Design review: a helical minibinder for a T9SS type A sorting domain-containing protein

The target is the T9SS type A sorting domain-containing protein from Flavobacterium; the sequence shown may be only one domain of it.

Target sequence: MAALGVQDFEFSNYFNVYPNPVHDVLTISAKETIEISSISIYNTIGQLVMVIPNAKNIKTVDVSGLAPGNYFIKTHTDKGTANTKFIKN

Starting binder sequence: SEEERRRRGEEVYRALRARLEEMRARLEEAAKTPDPEIRFRLMLLFDALEVQIETMYNYFVKGEGSEEQGRRALELMRKDFRAAERLLEALQ

Computed backbone of the complex, before any changes:
């Protein structure tokens, strides 16, 4: 059974999510060899607040509709799921 | 007592993690399903449960967050476990 924190650390090397904090538009940068299939965003209690079910070639996510606060963004790929936190202002 | 609550929280956390792991295994063992949309819905539910379980841990064990946040996460967790169970049964 793999530890969740270890996988997140390794996989985060392939992703950059910025700016953090963000006002309106979040940029997701992945290494060329990783294909993003979907993106999901959860608030701090685990409520799904946004989903992009077909995120092939997505580079930006419009988060202007989210309330200020802390969020988890999960990026699903052919190589696994990346988990990243961001602060919405 | 506070220590008793923390100890109970650790036990609950461990049980919830085990339940989620068992559900993930059931999805892998049912890999014969042809419907990618159901698989996607299960992955979203598992992701939500991960966050909800961690929020419960933060409240009950670490003392971080509020009682309201813990209660809300518990309500969502019950709903999402039920939804995941129904989908897994439909794949069998």
């Amino acid at each position: 059974m793999a530890a969740l924190g270890v996988q997140d650390f390794e996989f985060s090397n392939y992703f950059n999510v910025y700016p953090n904090p963000v006002h309106d538009v979040l940029t997701i940068s992945a290494k060329e060899t990783i294909e993003i299939s979907s993106i999901s965003i959860y608030n701090t209690i685990g409520q799904l607040v946004m989903v992009i079910p077909n995120a092939k070639n997505i580079k930006t996510v419009d988060v202007s509709g989210l309330a200020p606060g802390n969020y988890f963004i999960k990026t699903h790929t052919d190589k696994g799921t990346a988990n990243t936190k961001f602060i919405k202002n | 007592s506070e220590e008793e609550r923390r100890r109970r929280g650790e036990e609950v956390y461990r049980a919830l993690r085990a339940r989620l792991e068992e559900m993930r295994a059931r999805l892998e063992e049912a890999a014969k399903t042809p419907d990618p949309e159901i698989r996607f819905r299960l992955m979203l539910l598992f992701d939500a449960l991960e966050v909800q379980i961690e929020t419960m841990y933060n409240y009950f064990v670490k003392g971080e967050g509020s009682e309201e946040q813990g209660r809300r996460a518990l309500e969502l967790m019950r709903k999402d476990f039920r939804a995941a169970e129904r989908l897994l049964e439909a794949l069998q």

Every structure and every effect on binding described here was computed, not measured at the bench.

1. The starting design served as the first parent sequence. The round combined four binder mutations: E to Y at position 21, L to Q at position 44, A to I at position 73 and L to M at position 76. On helix 2, L44 made a backbone H-bond to the target's Y42 and lay against its V51. On helix 3, L76 touched the target's I45 and Q47, while A73 only grazed I45. E21, on helix 1, had no steady contact. The prediction was a far poorer binder than the parent sequence, which was kept. The model found no trustworthy placement, so the new contacts are unknown. Polar Q44 may have suited V51 badly, though four changes share the result.

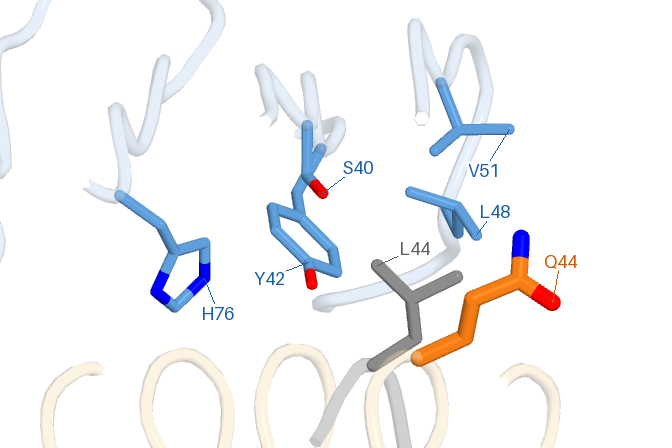
Close-up of L to Q at position 44, with the old side chain gray, the new one orange and target residues including Y42 and V51 blue. Each close-up shows one of several predicted models, with close polar atoms joined by dashes; the text follows the consensus of the predictions, so the two can differ.

2. From the same parent sequence, the binder took F to R at position 40, L to F at position 44 and R to H at position 72. F40, on helix 2, sat against the target's S38, V51 and P53; L44 had the contacts given above; R72, on helix 3, touched I45. Together the mutations were predicted to render the binder much less potent, and the parent sequence stood. Again no reliable pose emerged. A likely factor is R40, which put a charge where an aromatic ring had met nonpolar V51 and P53.

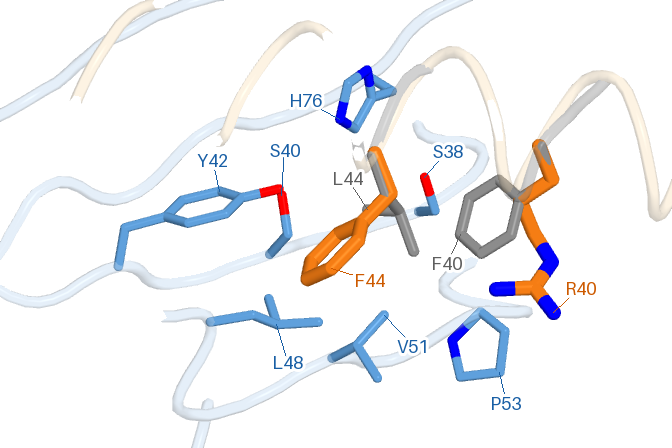
Close-up of L to F at position 44 and F to R at position 40, laid onto the earlier design's pose, with the target's S38, Y42, V51 and P53 among the residues drawn.

3. Three helix 3 mutations came next: G to L at position 70, R to L at position 72 and L to R at position 76. G70 had no steady target contact, R72 touched the target's I45, and L76 touched I45 and Q47. What this variant was predicted to do to binding was improve it, and it became the parent sequence. L72 and R76 kept the contacts of the residues they replaced, and L70 still made none. Elsewhere in the binder, E50 gained a salt bridge with the target's K74, V51 reached Y42 and E54 reached F72, while Q69 lost I45. Nonpolar L72 probably suits I45 better than a charged R did, but the round does not isolate it.

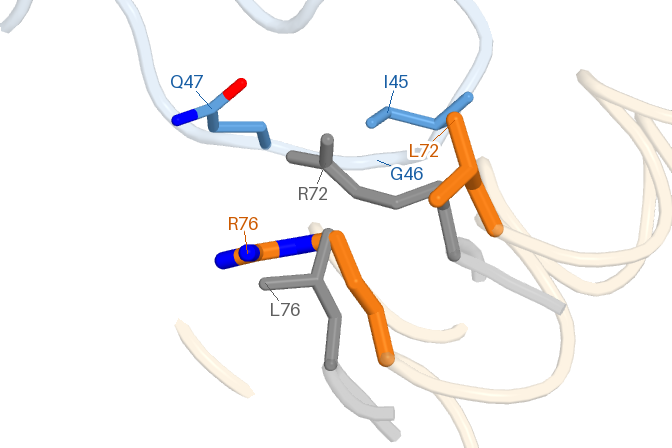
Close-up of L to R at position 76 and R to L at position 72, with the target's I45, G46 and Q47.

4. Two mutations followed: E to A at position 29, on helix 1 and away from the target, and E to D at position 50, on helix 2. E50 formed a salt bridge with the target's K74 but also sat near the like-charged D8. The pair was evaluated for its computed effect on binding, and the call was favorable, so it was carried forward. D50 kept the salt bridge, and the clash of charge with D8 no longer appeared. The shorter acid may simply stay clear of D8.

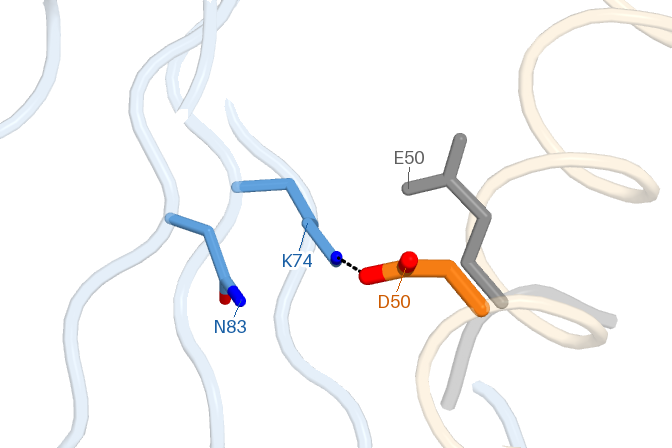
Close-up of E to D at position 50, with the target's K74 and N83.

5. The new parent sequence received L to Y at position 20, E to H at position 54 and Q to L at position 69. L20, on helix 1, touched nothing on the target. E54, on helix 2, lay against the target's F72 and formed a salt bridge with K85; Q69, on helix 3, H-bonded to T44. These changes seemed, by prediction, to diminish affinity severely, and they were dropped. No dependable pose was available. Replacing E54 removed the negative charge that had paired with K85, a plausible part of the loss.

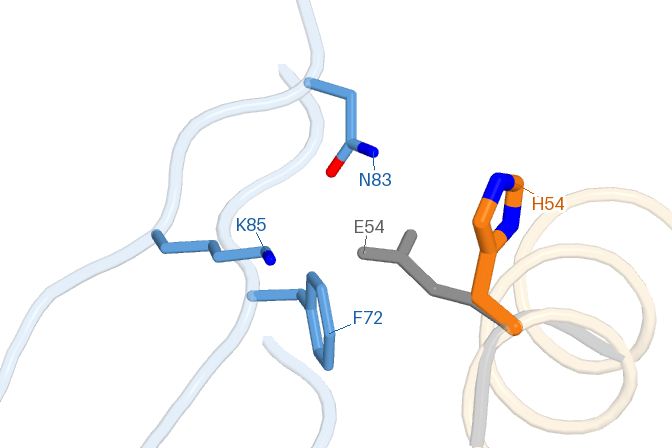
Close-up of E to H at position 54, laid onto the earlier design's pose, with the target's F72, N83 and K85.

6. This round joined M to Q at position 43, D to E at position 47, A to F at position 48 and A to Q at position 73. The first three lie on helix 2: M43 touched the target's H76, D47 touched Y42 and K74 and H-bonded to H76, and A48 sat against Y42. On helix 3, A73 now rested on I45. For this variant, the predicted strength of binding shrank greatly, and the parent sequence was retained. The new arrangement could not be modelled with confidence. F48 is much bulkier than A, so crowding near Y42 is one possible cause.

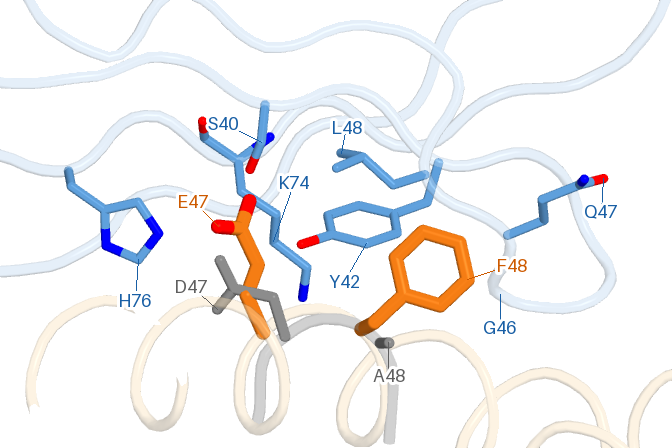
Close-up of D to E at position 47 and A to F at position 48, laid onto the earlier design's pose, with the target's Y42, K74 and H76 among the residues drawn.

7. The binder next carried E to D at position 54, Q to Y at position 69 and A to E at position 73. As before, E54 met the target's F72 and K85, Q69 H-bonded to T44 and A73 lay on I45. It was predicted to be a far poorer binder than the parent sequence, which did not change. No firm pose came back. D54 keeps the negative charge, so loss of charge there cannot be the explanation; a charged E73 facing nonpolar I45 may be.

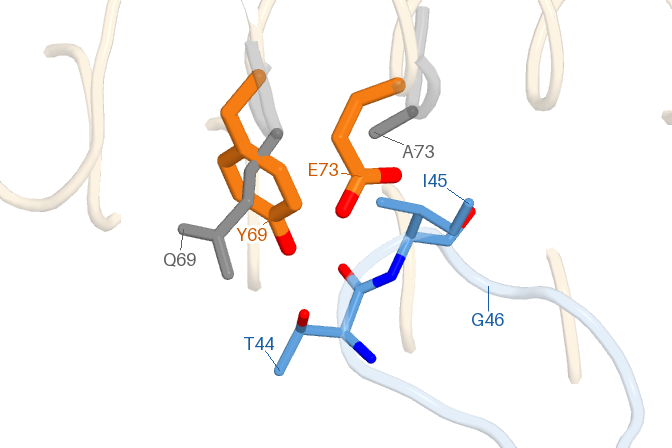
Close-up of Q to Y at position 69 and A to E at position 73, laid onto the earlier design's pose, with the target's T44, I45 and G46.

8. Only two mutations were made: A to Y at position 48 and R to H at position 76. A48 sat against the target's Y42, and R76 lay along I45 and Q47. By computation they rendered the binder much less potent at binding the target, and neither was kept. The model gave no settled placement. Y48, like F48 earlier, is far larger than A, which hints at limited room, although H76 could equally be at fault.

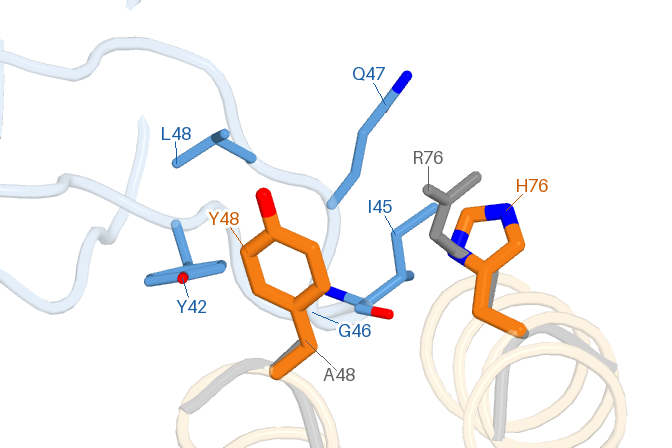
Close-up of A to Y at position 48 and R to H at position 76, laid onto the earlier design's pose, with the target's Y42, I45 and Q47 among the residues drawn.

9. Four mutations were combined: A to R at position 15, F to L at position 46, Q to E at position 69 and A to E at position 90. Only Q69 had a steady target contact, its H-bond to T44. What the variant was predicted to do to binding, relative to the parent sequence, was improve it, and all four mutations were carried forward. E69 kept the H-bond and also lay against T44. The binder's V51 gained T44, and the Q52 side chain moved its H-bond from the backbone of G46 to that of I45. The other three positions still touched nothing, and the contacts do not show which change helped.

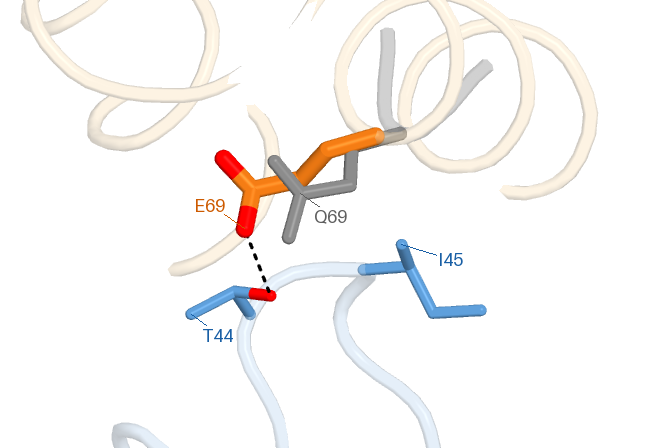
Close-up of Q to E at position 69, with the target's T44 and I45.

10. From this parent sequence came E to Q at position 69, L to Y at position 70 and D to V at position 80, all on helix 3. E69 H-bonded to and lay against the target's T44, L70 had no steady contact, and D80 just brushed G46. The variant was evaluated for its predicted effect on binding, and the call was strongly unfavorable. The parent sequence stayed. Without a confident pose, the contacts cannot explain the drop.

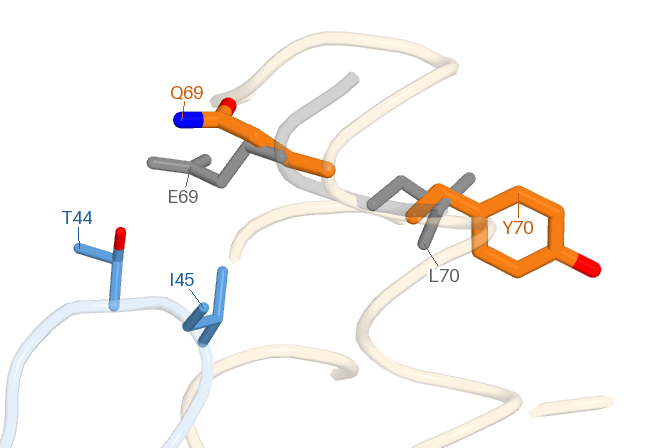
Close-up of E to Q at position 69 and L to Y at position 70, laid onto the earlier design's pose, with the target's T44 and I45.

11. The mutations were L to I at position 44, Q to N at position 52, T to L at position 55 and R to K at position 76. In the parent sequence L44 made its backbone H-bond to the target's Y42, Q52 H-bonded to the backbone of I45 and touched G46, T55 H-bonded to the backbone of T44, and R76 met I45 and Q47. The set seemed, by prediction, to diminish affinity greatly, and it was rejected. I44 swapped its H-bond for contact with L48. N52 bonded to the backbones of I45 and G46, and K76 to that of G46. L55 touched T44 but, being nonpolar, could not replace T55's H-bond, a likely cost. F40, V51 and E54 also lost contacts.

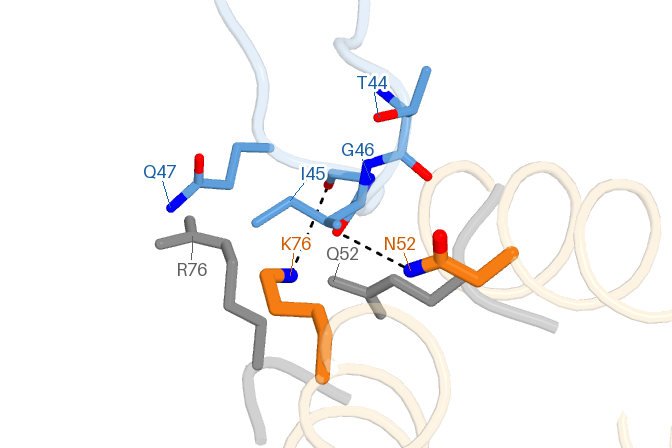
Close-up of Q to N at position 52 and R to K at position 76, with the target's T44, I45, G46 and Q47.

12. This variant had F to V at position 40, A to E at position 48, E to L at position 54 and R to A at position 76. The old residues met, in turn, the target's S38, V51 and P53; Y42; F72 and K85; and I45 and Q47. The predicted strength of binding shrank greatly, and the parent sequence remained. V40 lost every steady contact, E48 turned to G46, L54 kept F72 but not the salt bridge, and A76 hardly reached I45. The H-bonds of L44 and D47 disappeared too. V is smaller than F, which probably explains the empty contact at position 40.

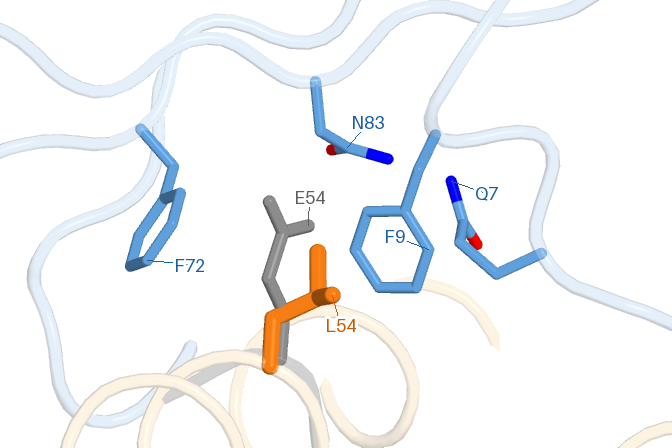
Close-up of E to L at position 54, with the old binder laid onto the new pose and the target's Q7, F9, F72 and N83.

13. Here M to E at position 43, Q to L at position 52, E to Q at position 69 and A to S at position 73 were tried together. The parent residues touched the target's H76, I45 and G46, T44, and I45 respectively. The result was predicted to be a far poorer binder than the parent sequence, and nothing was adopted. E43 kept H76, Q69 kept its H-bond to T44, and S73 had only faint contact. L52 barely met I45; a nonpolar side chain cannot make Q52's H-bond, which may account for some of the loss.

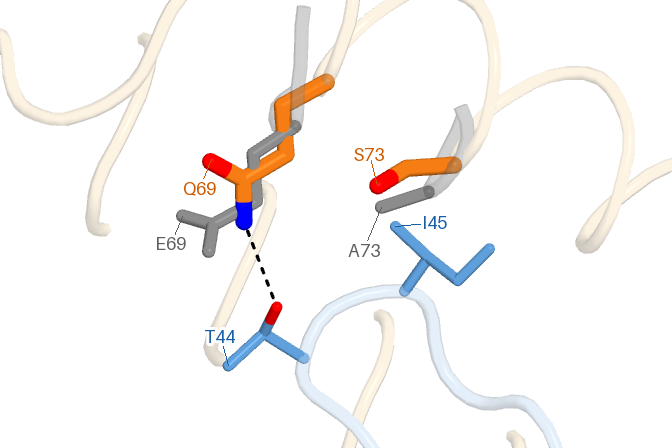
Close-up of E to Q at position 69 and A to S at position 73, with the target's T44 and I45.

14. M to E at position 43 and A to S at position 73 returned, now with T to F at position 55. T55 had H-bonded to the backbone of the target's T44. The trio was predicted to render the binder less potent, a plain loss but not a drastic one, and the parent sequence held. E43 still met H76, and S73 gained an H-bond to the backbone of I45. F55 lay against I45 but gave up the H-bond to T44, the likeliest cost visible.

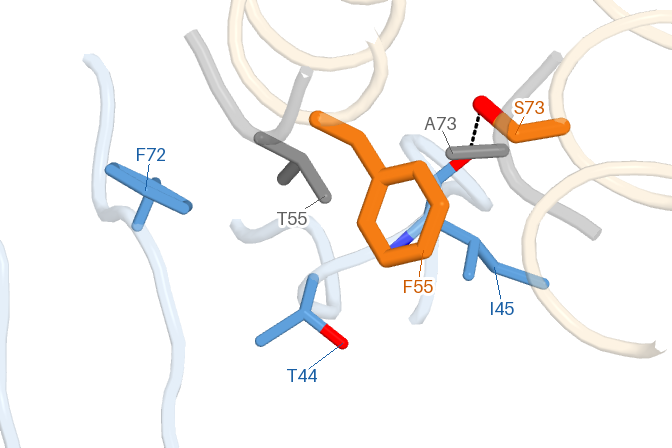
Close-up of A to S at position 73 and T to F at position 55, with the target's T44, I45 and F72.

15. The next set was F to Y at position 40, E to D at position 69, R to Q at position 76 and D to K at position 80. F40 held the target's S38, V51 and P53, E69 held T44, R76 held I45 and Q47, and D80 brushed G46. What the variant was predicted to do to binding was reduce it sharply, so it went no further. Y40 only grazed V51, and Q76 lost steady contact. D69 kept its H-bond and K80 changed little. The added polarity of Y may fit poorly beside V51 and P53.

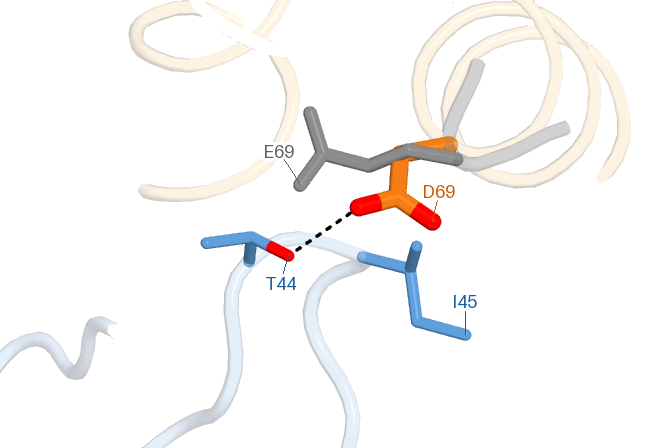
Close-up of E to D at position 69, with the target's T44 and I45.

16. F to Y at position 40 was tried again, with L to E at position 44, A to K at position 48 and A to L at position 73. These positions met the target's S38, V51 and P53; Y42; Y42 again; and I45. The variant was evaluated for its computed effect on binding, and the call was heavily unfavorable. The parent sequence was unchanged. No pose could be trusted. K48 is both larger than A and charged, a plausible problem beside Y42, but not one this round separates.

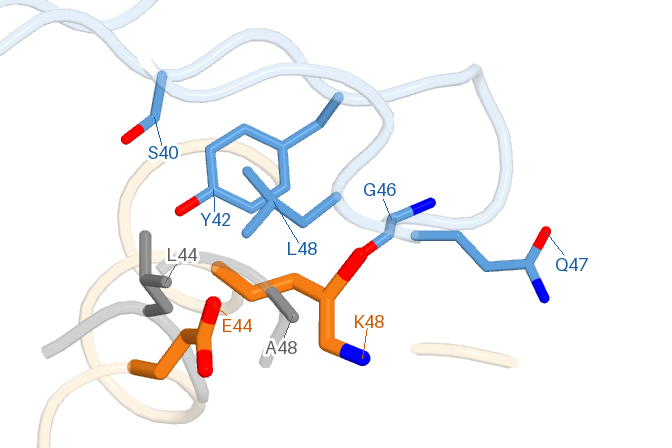
Close-up of A to K at position 48 and L to E at position 44, with the target's Y42, G46 and L48 among the residues drawn.

17. The binder then took A to V at position 48, E to R at position 54 and L to M at position 72. A48 touched the target's Y42, E54 paired with K85 beside F72, and L72 rested on I45. The mutations seemed, by prediction, to diminish affinity greatly, and were set aside. V48 touched Y42 and G46, and M72 kept I45. R54 reached F72 and N83 but came close to K74, where like charges probably repel.

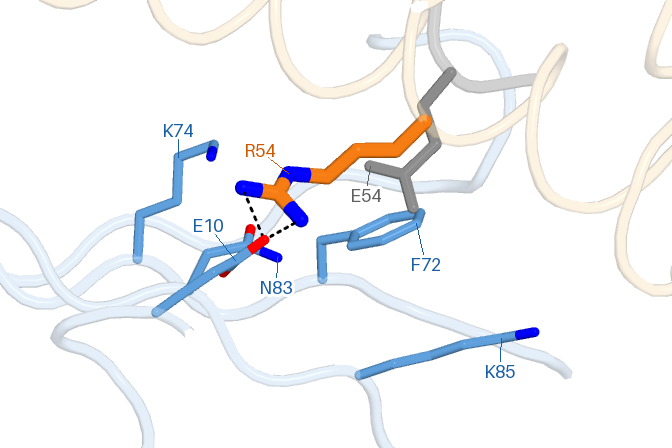
Close-up of E to R at position 54, with the target's F72, K74, N83 and K85 among the residues drawn.

18. Q to N at position 52, L to F at position 70, A to S at position 73 and R to E at position 76 were combined. Q52 H-bonded to the backbone of the target's I45, A73 lay on I45, R76 met I45 and Q47, and L70 made no steady contact. For this variant the predicted strength of binding shrank greatly, leaving the parent sequence in place. No usable pose resulted, and the cause stays open.

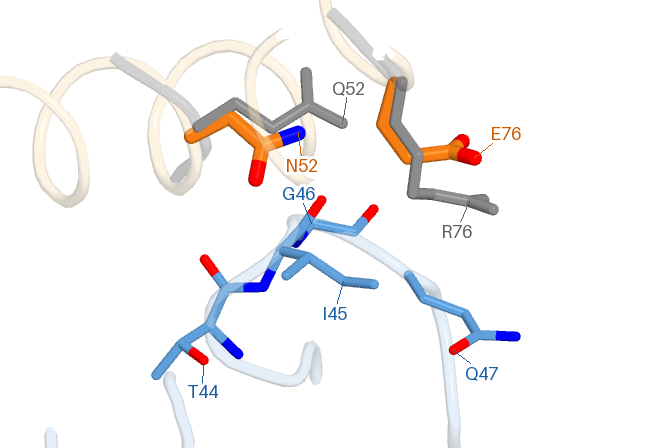
Close-up of R to E at position 76 and Q to N at position 52, laid onto the earlier design's pose, with the target's T44, I45, G46 and Q47.

19. Two mutations to S were made, from L at position 44 and from R at position 76. L44 made its backbone H-bond to the target's Y42, and R76 lay along I45 and Q47. The prediction was a far poorer binder than the parent sequence, which was kept. S44 and S76 barely touched Y42 and I45, and F40 lost S38, V51 and P53. S is probably too small to replace the reach of R76.

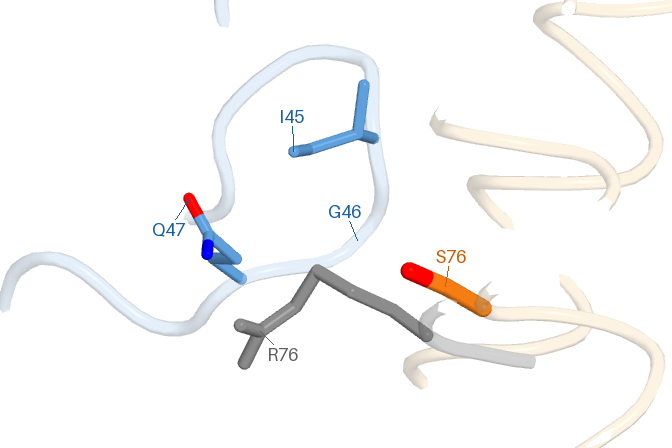
Close-up of R to S at position 76, with the target's I45, G46 and Q47.

The best design overall was the one from round 9, computed to bind far better than the starting design.

Final binder sequence: SEEERRRRGEEVYRRLRARLEEMRARLEAAAKTPDPEIRFRLMLLLDALDVQIETMYNYFVKGEGSEEELRLALERMRKDFRAAERLLEELQ

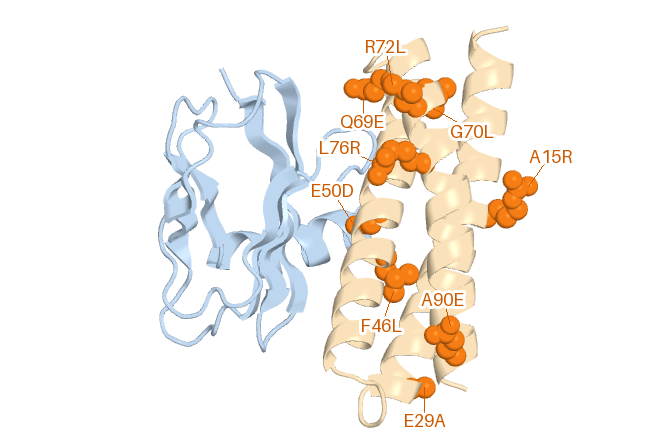
The whole final complex, with the target pale blue, the binder pale orange and the side chains that differ from the start shown as orange spheres.

What this target wants, as far as the predictions go, is a helix 2 that carries most of the interface and a helix 3 that closes over the loop at T44 to Q47. At position 40 they favor F against S38, V51 and P53; R, V and Y all came with large losses. At position 44 they favor L, since polar, charged and other nonpolar replacements all fell in poor rounds. Position 48 appears to want a small A beside Y42, as every replacement was larger and every such round failed.

Acids are favored near the target's lysines: D at position 50 for K74, and E at position 54 for K85. Shortening E54 to D did not rescue binding, so charge alone may not be enough there. D47, which meets Y42, K74 and H76, is best left alone, although only E was tried in its place. Q52 and T55 are worth keeping for their H-bonds to the loop backbone. V51 touches Y42, T44, G46 and F72 but was never varied.

On helix 3 the predictions favor E at position 69 for T44, L at position 72 and A at position 73 for I45, and R at position 76 along I45 and Q47. K at position 76 was not an adequate stand-in in its one trial. The evidence against M43E and A73S is weaker, because the round pairing them with T55F lost less than the others. The main things to avoid are bulk at position 48, lost aromatic contact at position 40 and positive charge near K74. Nearly all these mutations were tested in groups, so each lesson is a lead to be tested singly, not a settled rule.